# Antibody variants against a small phage HP1 protein

A lone arginine stands among the acidic and hydrophobic side chains of this site on the uncharacterized 12.7 kDa protein in the lys 3' region of Haemophilus phage HP1. The binder is an antibody Fv. All structures and binding effects here are computed and would need experimental confirmation.

Target: MEKLYLDLLITGEDITLDSGNQPLICDNRISIAQDIKHAILESGLATQLIAERSRILRRDIILQMVLLVEEDVRLIPGTVSISEERLGQLFITAETYEFGRLDELELRLNE

Starting Fv: VH: QVQLVQSGAEVKKPGSSVKVSCKASGGSSSRAIYSWVRQAPGQGLEYLGWIITSSGETKYNEKFKGRVTITADKSTSTAYMELSSLRSEDTAVYYCARNSGGGNFRGAGAYWGQGTMVTVSS VL: DVVMTQSPLSLPVTLGQPASISCRSSQSLLGGYGQTGLYWFQQRPGQSPRRLIYKASNRDSGVPDRFSGSGSGTDFTLKISRVEAEDVGVYYCMQAFTPELTFGQGTKLEIK

Binder residues are marked heavy or light, and all others belong to the target. Numbering is sequential along each chain.

## Variant 1

Were the binder to take on heavy F105P + light G31S, predicted binding would be essentially unchanged. Light Ser31 adds a hydrogen bond to Glu70, while heavy Pro105 keeps the phenylalanine's contact with Asp72 but loses Glu71. The start remains the running best.

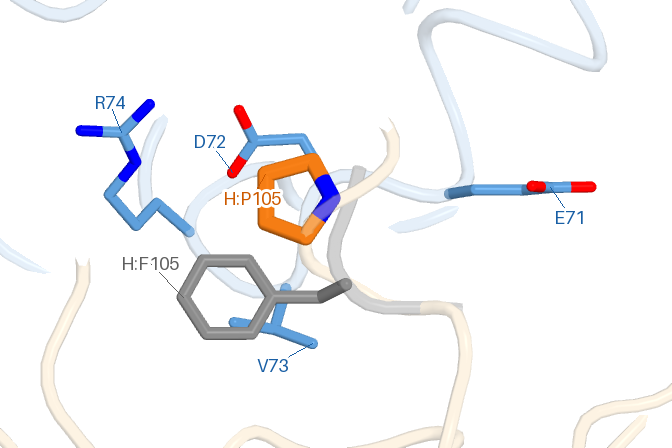
Heavy F105P near Glu71 and Asp72, with the old side chain gray, the new one orange and target residues blue. Dashes in these pictures mark polar contacts in a single prediction; some don't hold up in repeat predictions, and the text doesn't count them.

## Variant 2

The predicted affinity of heavy E57Y + light Q35N comes out ahead, making this the running best. In CDR-H2, heavy Tyr57 gives up a salt bridge to Arg74 but lies against Arg74 and Phe99 and hydrogen-bonds to Glu98, plausibly relieving repulsion between two glutamates. Light Asn35 trades a bond to the Leu67 backbone for one to Glu70. Either replacement could be responsible.

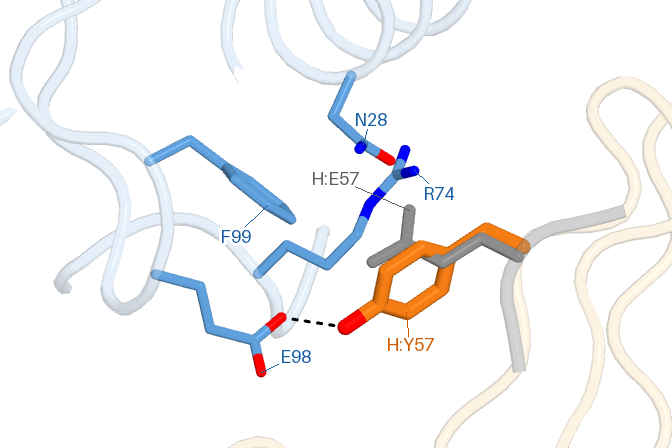
Heavy E57Y near Arg74, Glu98 and Phe99.

## Variant 3

Should heavy Y57E + heavy F105P be made, recognition is expected to deteriorate sharply. The pair removes one ring from Arg74 and Phe99 and another from Asp72 and Val73. The complex cannot be modelled reliably, so the new contacts are unknown.

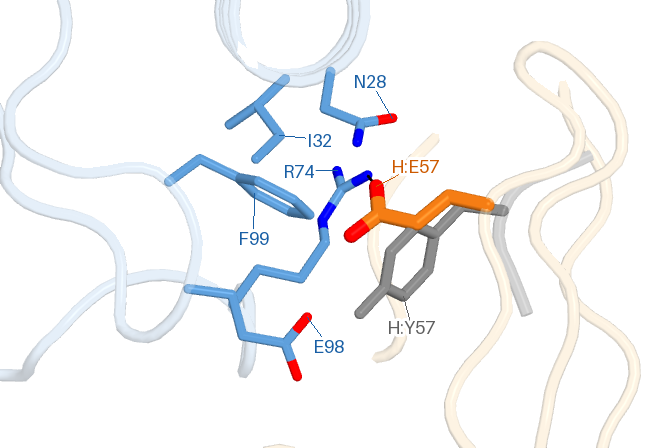
Heavy Y57E with Arg74, Glu98 and Phe99.

## Variant 4

With light N35Q + light G37F, modelled association improves greatly, and both carry forward. Light Gln35 bonds to the Leu67 backbone as well as Glu70. Light Phe37 rests against Glu70 and Pro77, where glycine makes no lasting contact. The ring probably fills a gap, though its contribution is not isolated.

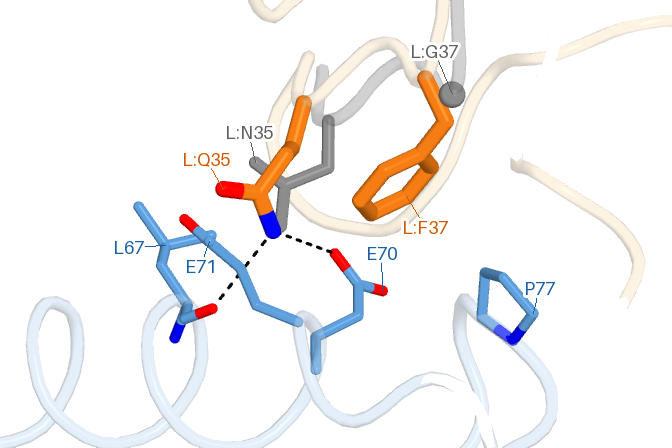
Light N35Q + light G37F near Leu67, Glu70 and Pro77.

## Variant 5

Were the binder to adopt heavy S28T + heavy N104P, predicted binding would hardly move. Heavy residue 28 stays off the target. Heavy Pro104 meets Ala39 and Asp72, whereas asparagine only grazes Glu71, but heavy Lys59 loses its salt bridge to Glu98.

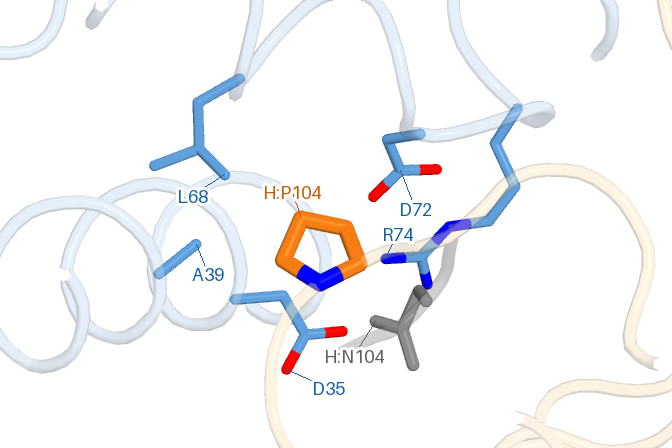
Heavy N104P near Ala39 and Asp72.

## Variant 6

The computed affinity of heavy Y57E + heavy F105P, set against the present running best, comes out even. Heavy Glu57 exchanges the Glu98 hydrogen bond for an Arg74 salt bridge, and heavy Pro105 leans on Glu71. The same pair fares badly in variant 3, suggesting that the revised light chain now steadies the interface.

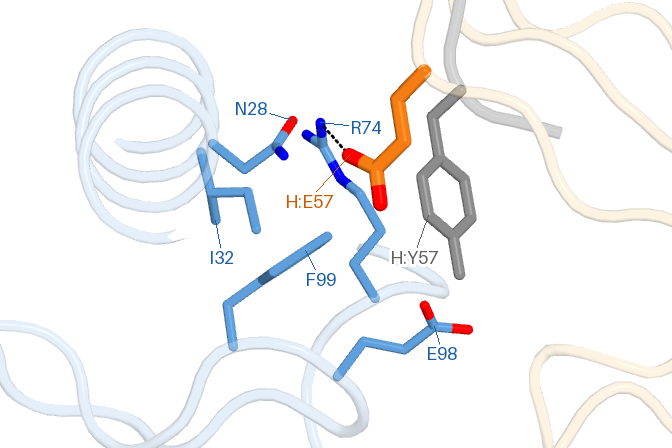
Heavy Y57E beside Arg74, Glu98 and Phe99.

## Variant 7

Should heavy G102N + light F97V be made, recognition is predicted to continue much as before. Heavy Asn102 touches Glu42 more fully than glycine does. Light Val97 preserves the Pro77 contact and the backbone bond to target Tyr97, so a ring seems unnecessary here.

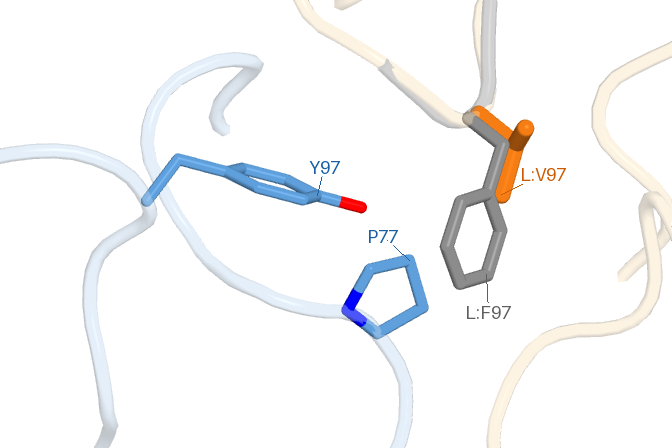
Light F97V near target Pro77 and Tyr97.

## Variant 8

With heavy R31K + heavy N104K, modelled association seems to hold. Heavy Lys31 loses arginine's salt bridge to Glu42 but hydrogen-bonds to His38, and heavy Lys104 lies along Leu68 and Glu71. These changes may offset each other.

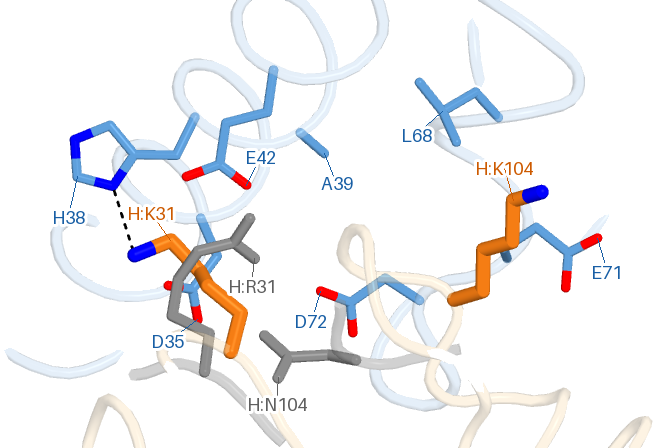
Heavy R31K + heavy N104K near His38, Glu42, Leu68 and Glu71.

## Variant 9

Were the binder to take on heavy N104L + light G32K, the result would be a predicted loss of binding. Light Lys32 touches Gly78 but lacks glycine's backbone bond to Glu70. Heavy Leu104 puts a nonpolar group against Asp35 and Asp72, and heavy Lys59 loses its Glu98 salt bridge. Any of these could contribute.

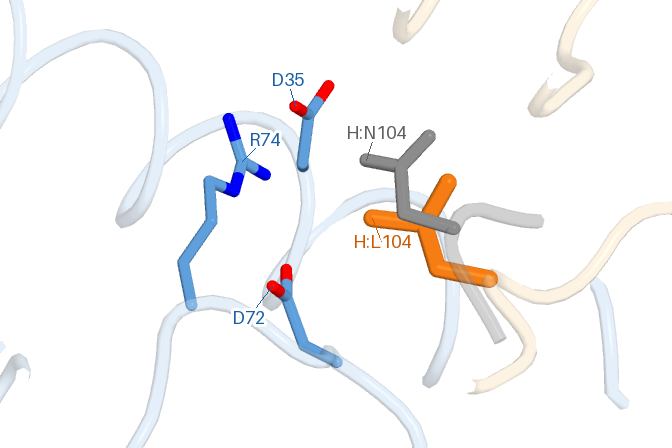
Heavy N104L near Asp35 and Asp72.

## Variant 10

The predicted affinity of light Q35N + light F97L comes out level with the running best. Light Leu97 keeps phenylalanine's contacts, while the shorter light Asn35 loses both of glutamine's hydrogen bonds. The contacts do not explain why that costs so little.

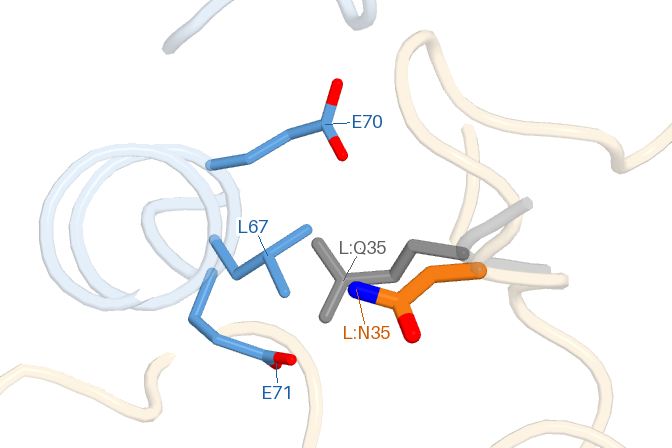
Light Q35N near Leu67, Glu70 and Glu71.

## Variant 11

Should heavy S55Q + heavy N104Y be made, computed recognition will stay about the same. Both positions start at the fringe of the interface. Heavy Gln55 now reaches target Ser31 and Gln34, and heavy Tyr104 covers Leu68 and Glu71, perhaps offset by heavy Tyr57 losing its bond to Glu98.

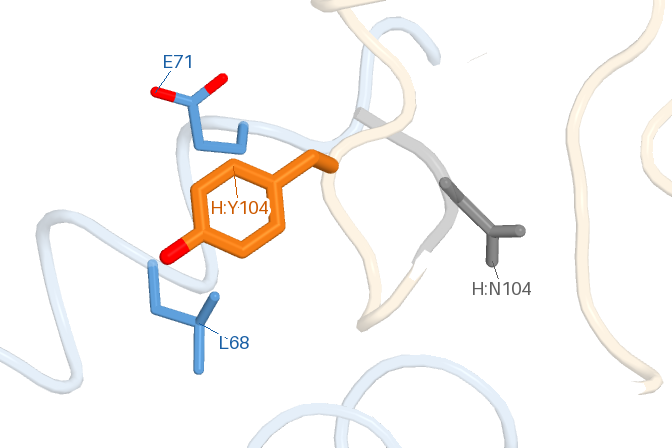
Heavy N104Y near Leu68 and Glu71, with the old binder overlaid on the new pose.

## Variant 12

With light G31S + light F97L, predicted association appears steady. Light Ser31 bonds to Glu70 and rests on Pro77, both of which glycine only brushes. However, light Gly32 loses its own Glu70 bond, so this looks like an exchange. Light Leu97 again preserves the existing contacts.

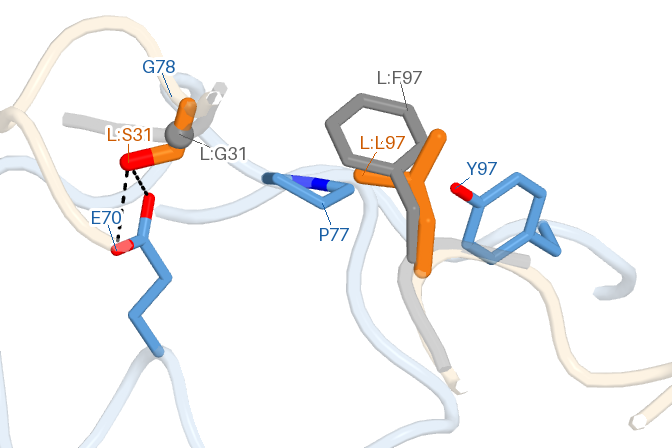
Light G31S + light F97L near target Glu70, Pro77 and Tyr97.

## Variant 13

Were the binder to adopt heavy Y57K + light Q35L, predicted binding would fall steeply. No dependable bound structure emerges. Leucine cannot reproduce glutamine's hydrogen bonds to Leu67 and Glu70, and lysine offers Phe99 no ring, so both chains may lose their grip together.

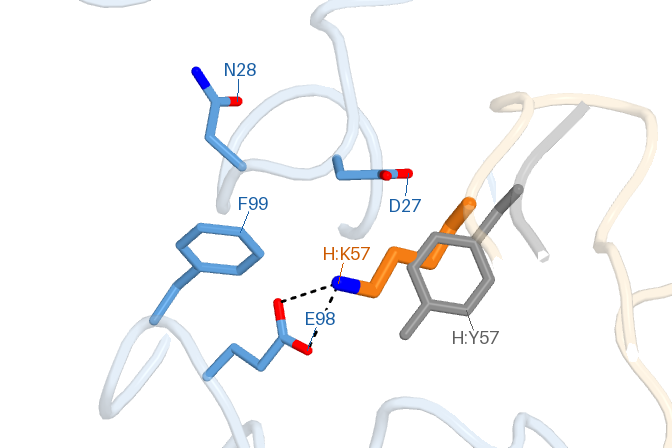
Heavy Y57K with Glu98 and Phe99.

## Variant 14

The modelled affinity of heavy N104P + heavy A110E comes out even. Heavy Pro104 gains a main-chain hydrogen bond with Val73 and touches Arg74, while heavy Ser54 loses its bond to Asp35. Heavy residue 110 makes no lasting contact in either form.

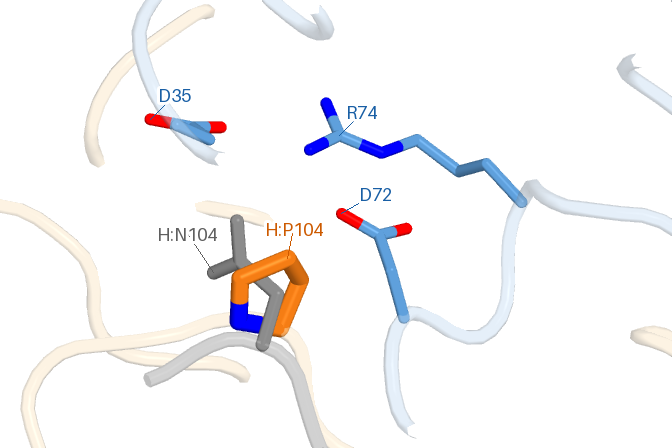
Heavy N104P near Asp35, Asp72 and Arg74.

## Variant 15

Should heavy N104P + light Q35N be made, recognition is expected to remain similar. Heavy Pro104 again pairs with the Val73 backbone, while light Asn35 keeps a bond to Glu70 but lets go of Leu67.

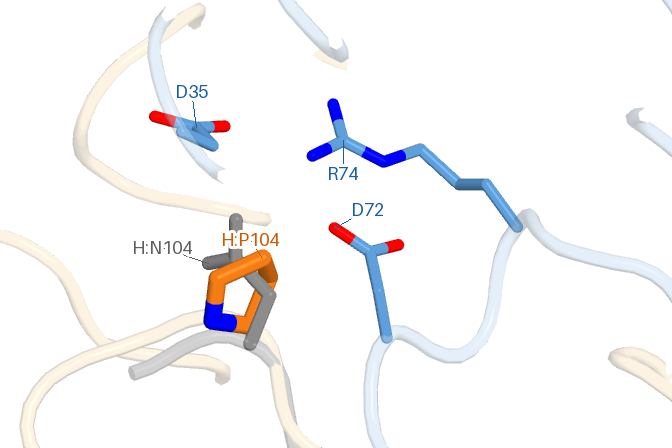
Heavy N104P with Asp35, Asp72 and Arg74.

## Variant 16

With heavy R31K + light Q35Y, computed association deteriorates severely. Heavy Lys31 retains the His38 contact and Glu42 salt bridge, and is tolerated in variant 8, so suspicion falls on light Tyr35. It still touches Leu67 but loses both hydrogen bonds, and its bulk may be why light Phe37 leaves Glu70.

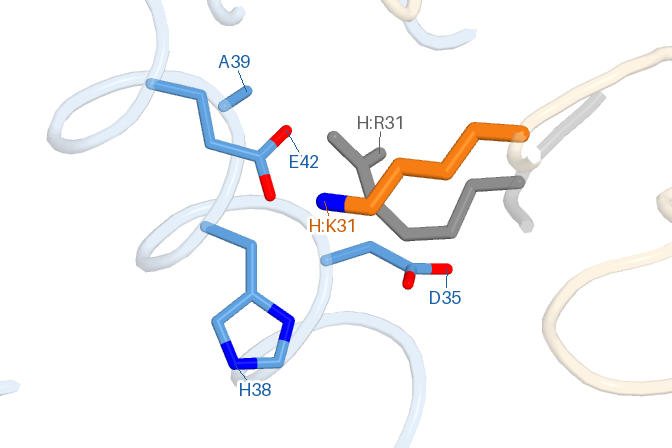
Heavy R31K near His38 and Glu42.

## Variant 17

Were the binder to take on heavy N104P + light G31S, the result would be a slight predicted improvement, and this becomes the running best. Heavy Pro104 adds the Val73 backbone bond, while light Ser31 contacts Pro77 and takes over the Glu70 bond from light Gly32. Each replacement also appears in neutral pairs, so neither earns sole credit.

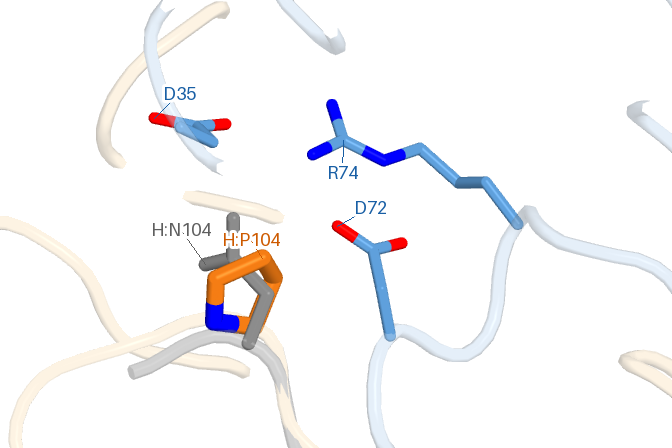
Heavy N104P beside Asp35, Asp72 and Arg74.

## Variant 18

The predicted affinity of heavy F105R + light Y33N comes out behind the running best. Heavy Arg105 bonds to the backbones of Glu70, Asp72 and Leu75 but leaves Ala39 and Leu68. Light Asn33 gains Glu70 while surrendering tyrosine's contacts with Leu67, Gly78 and Val80. The new polar bonds apparently fail to repay the lost packing and the bonds broken elsewhere.

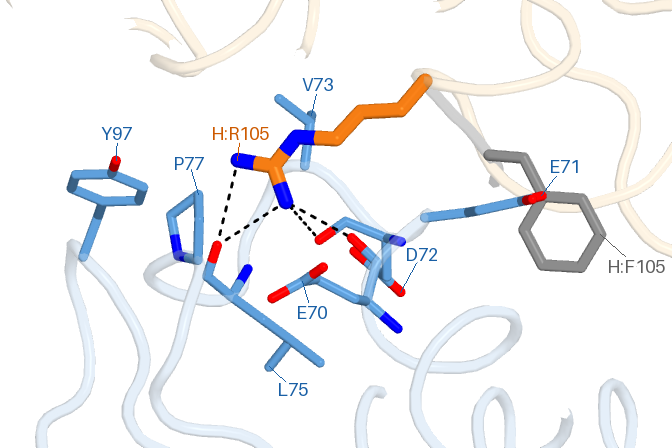
Heavy F105R near Glu70, Asp72 and Leu75, with the old binder overlaid on the new pose.

## The overall best

Variant 17 ranks highest, with predicted binding far better than the start. It carries heavy E57Y + heavy N104P + light G31S + light G37F.

Final Fv: VH: QVQLVQSGAEVKKPGSSVKVSCKASGGSSSRAIYSWVRQAPGQGLEYLGWIITSSGYTKYNEKFKGRVTITADKSTSTAYMELSSLRSEDTAVYYCARNSGGGPFRGAGAYWGQGTMVTVSS VL: DVVMTQSPLSLPVTLGQPASISCRSSQSLLSGYGQTFLYWFQQRPGQSPRRLIYKASNRDSGVPDRFSGSGSGTDFTLKISRVEAEDVGVYYCMQAFTPELTFGQGTKLEIK

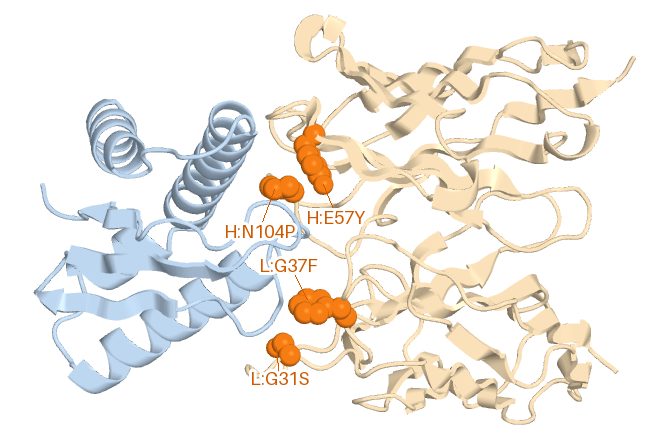
The final complex, with the target pale blue, the binder pale orange and side chains that differ from the start as orange spheres.

## What this target wants

The predictions favor a CDR-L1 that combines aromatic packing with hydrogen bonds around Glu70. Light Phe37 covers Glu70 and Pro77, light Tyr33 covers Val66, Leu67 and Val80, and light Ser31 and light Gln35 donate hydrogen bonds. Asparagine also serves at light 35, and valine or leucine can replace light Phe97.

On the heavy chain, they favor tyrosine at 57 beside Glu98 and Phe99, although glutamate is tolerated alongside light Gln35 and light Phe37. Heavy Pro104 and heavy Arg106 engage the target backbone between Glu70 and Leu75. Heavy Arg31, heavy Lys59 and light Lys55 pair with Glu42, Glu98 and Glu71 respectively, though no variant tests those lysines or heavy Arg106.

With the caution that every replacement is judged in a pair, the predictions argue against leucine or tyrosine at light 35, lysine at light 32 combined with leucine at heavy 104, and exchanging both light Tyr33 and heavy Phe105 for polar side chains.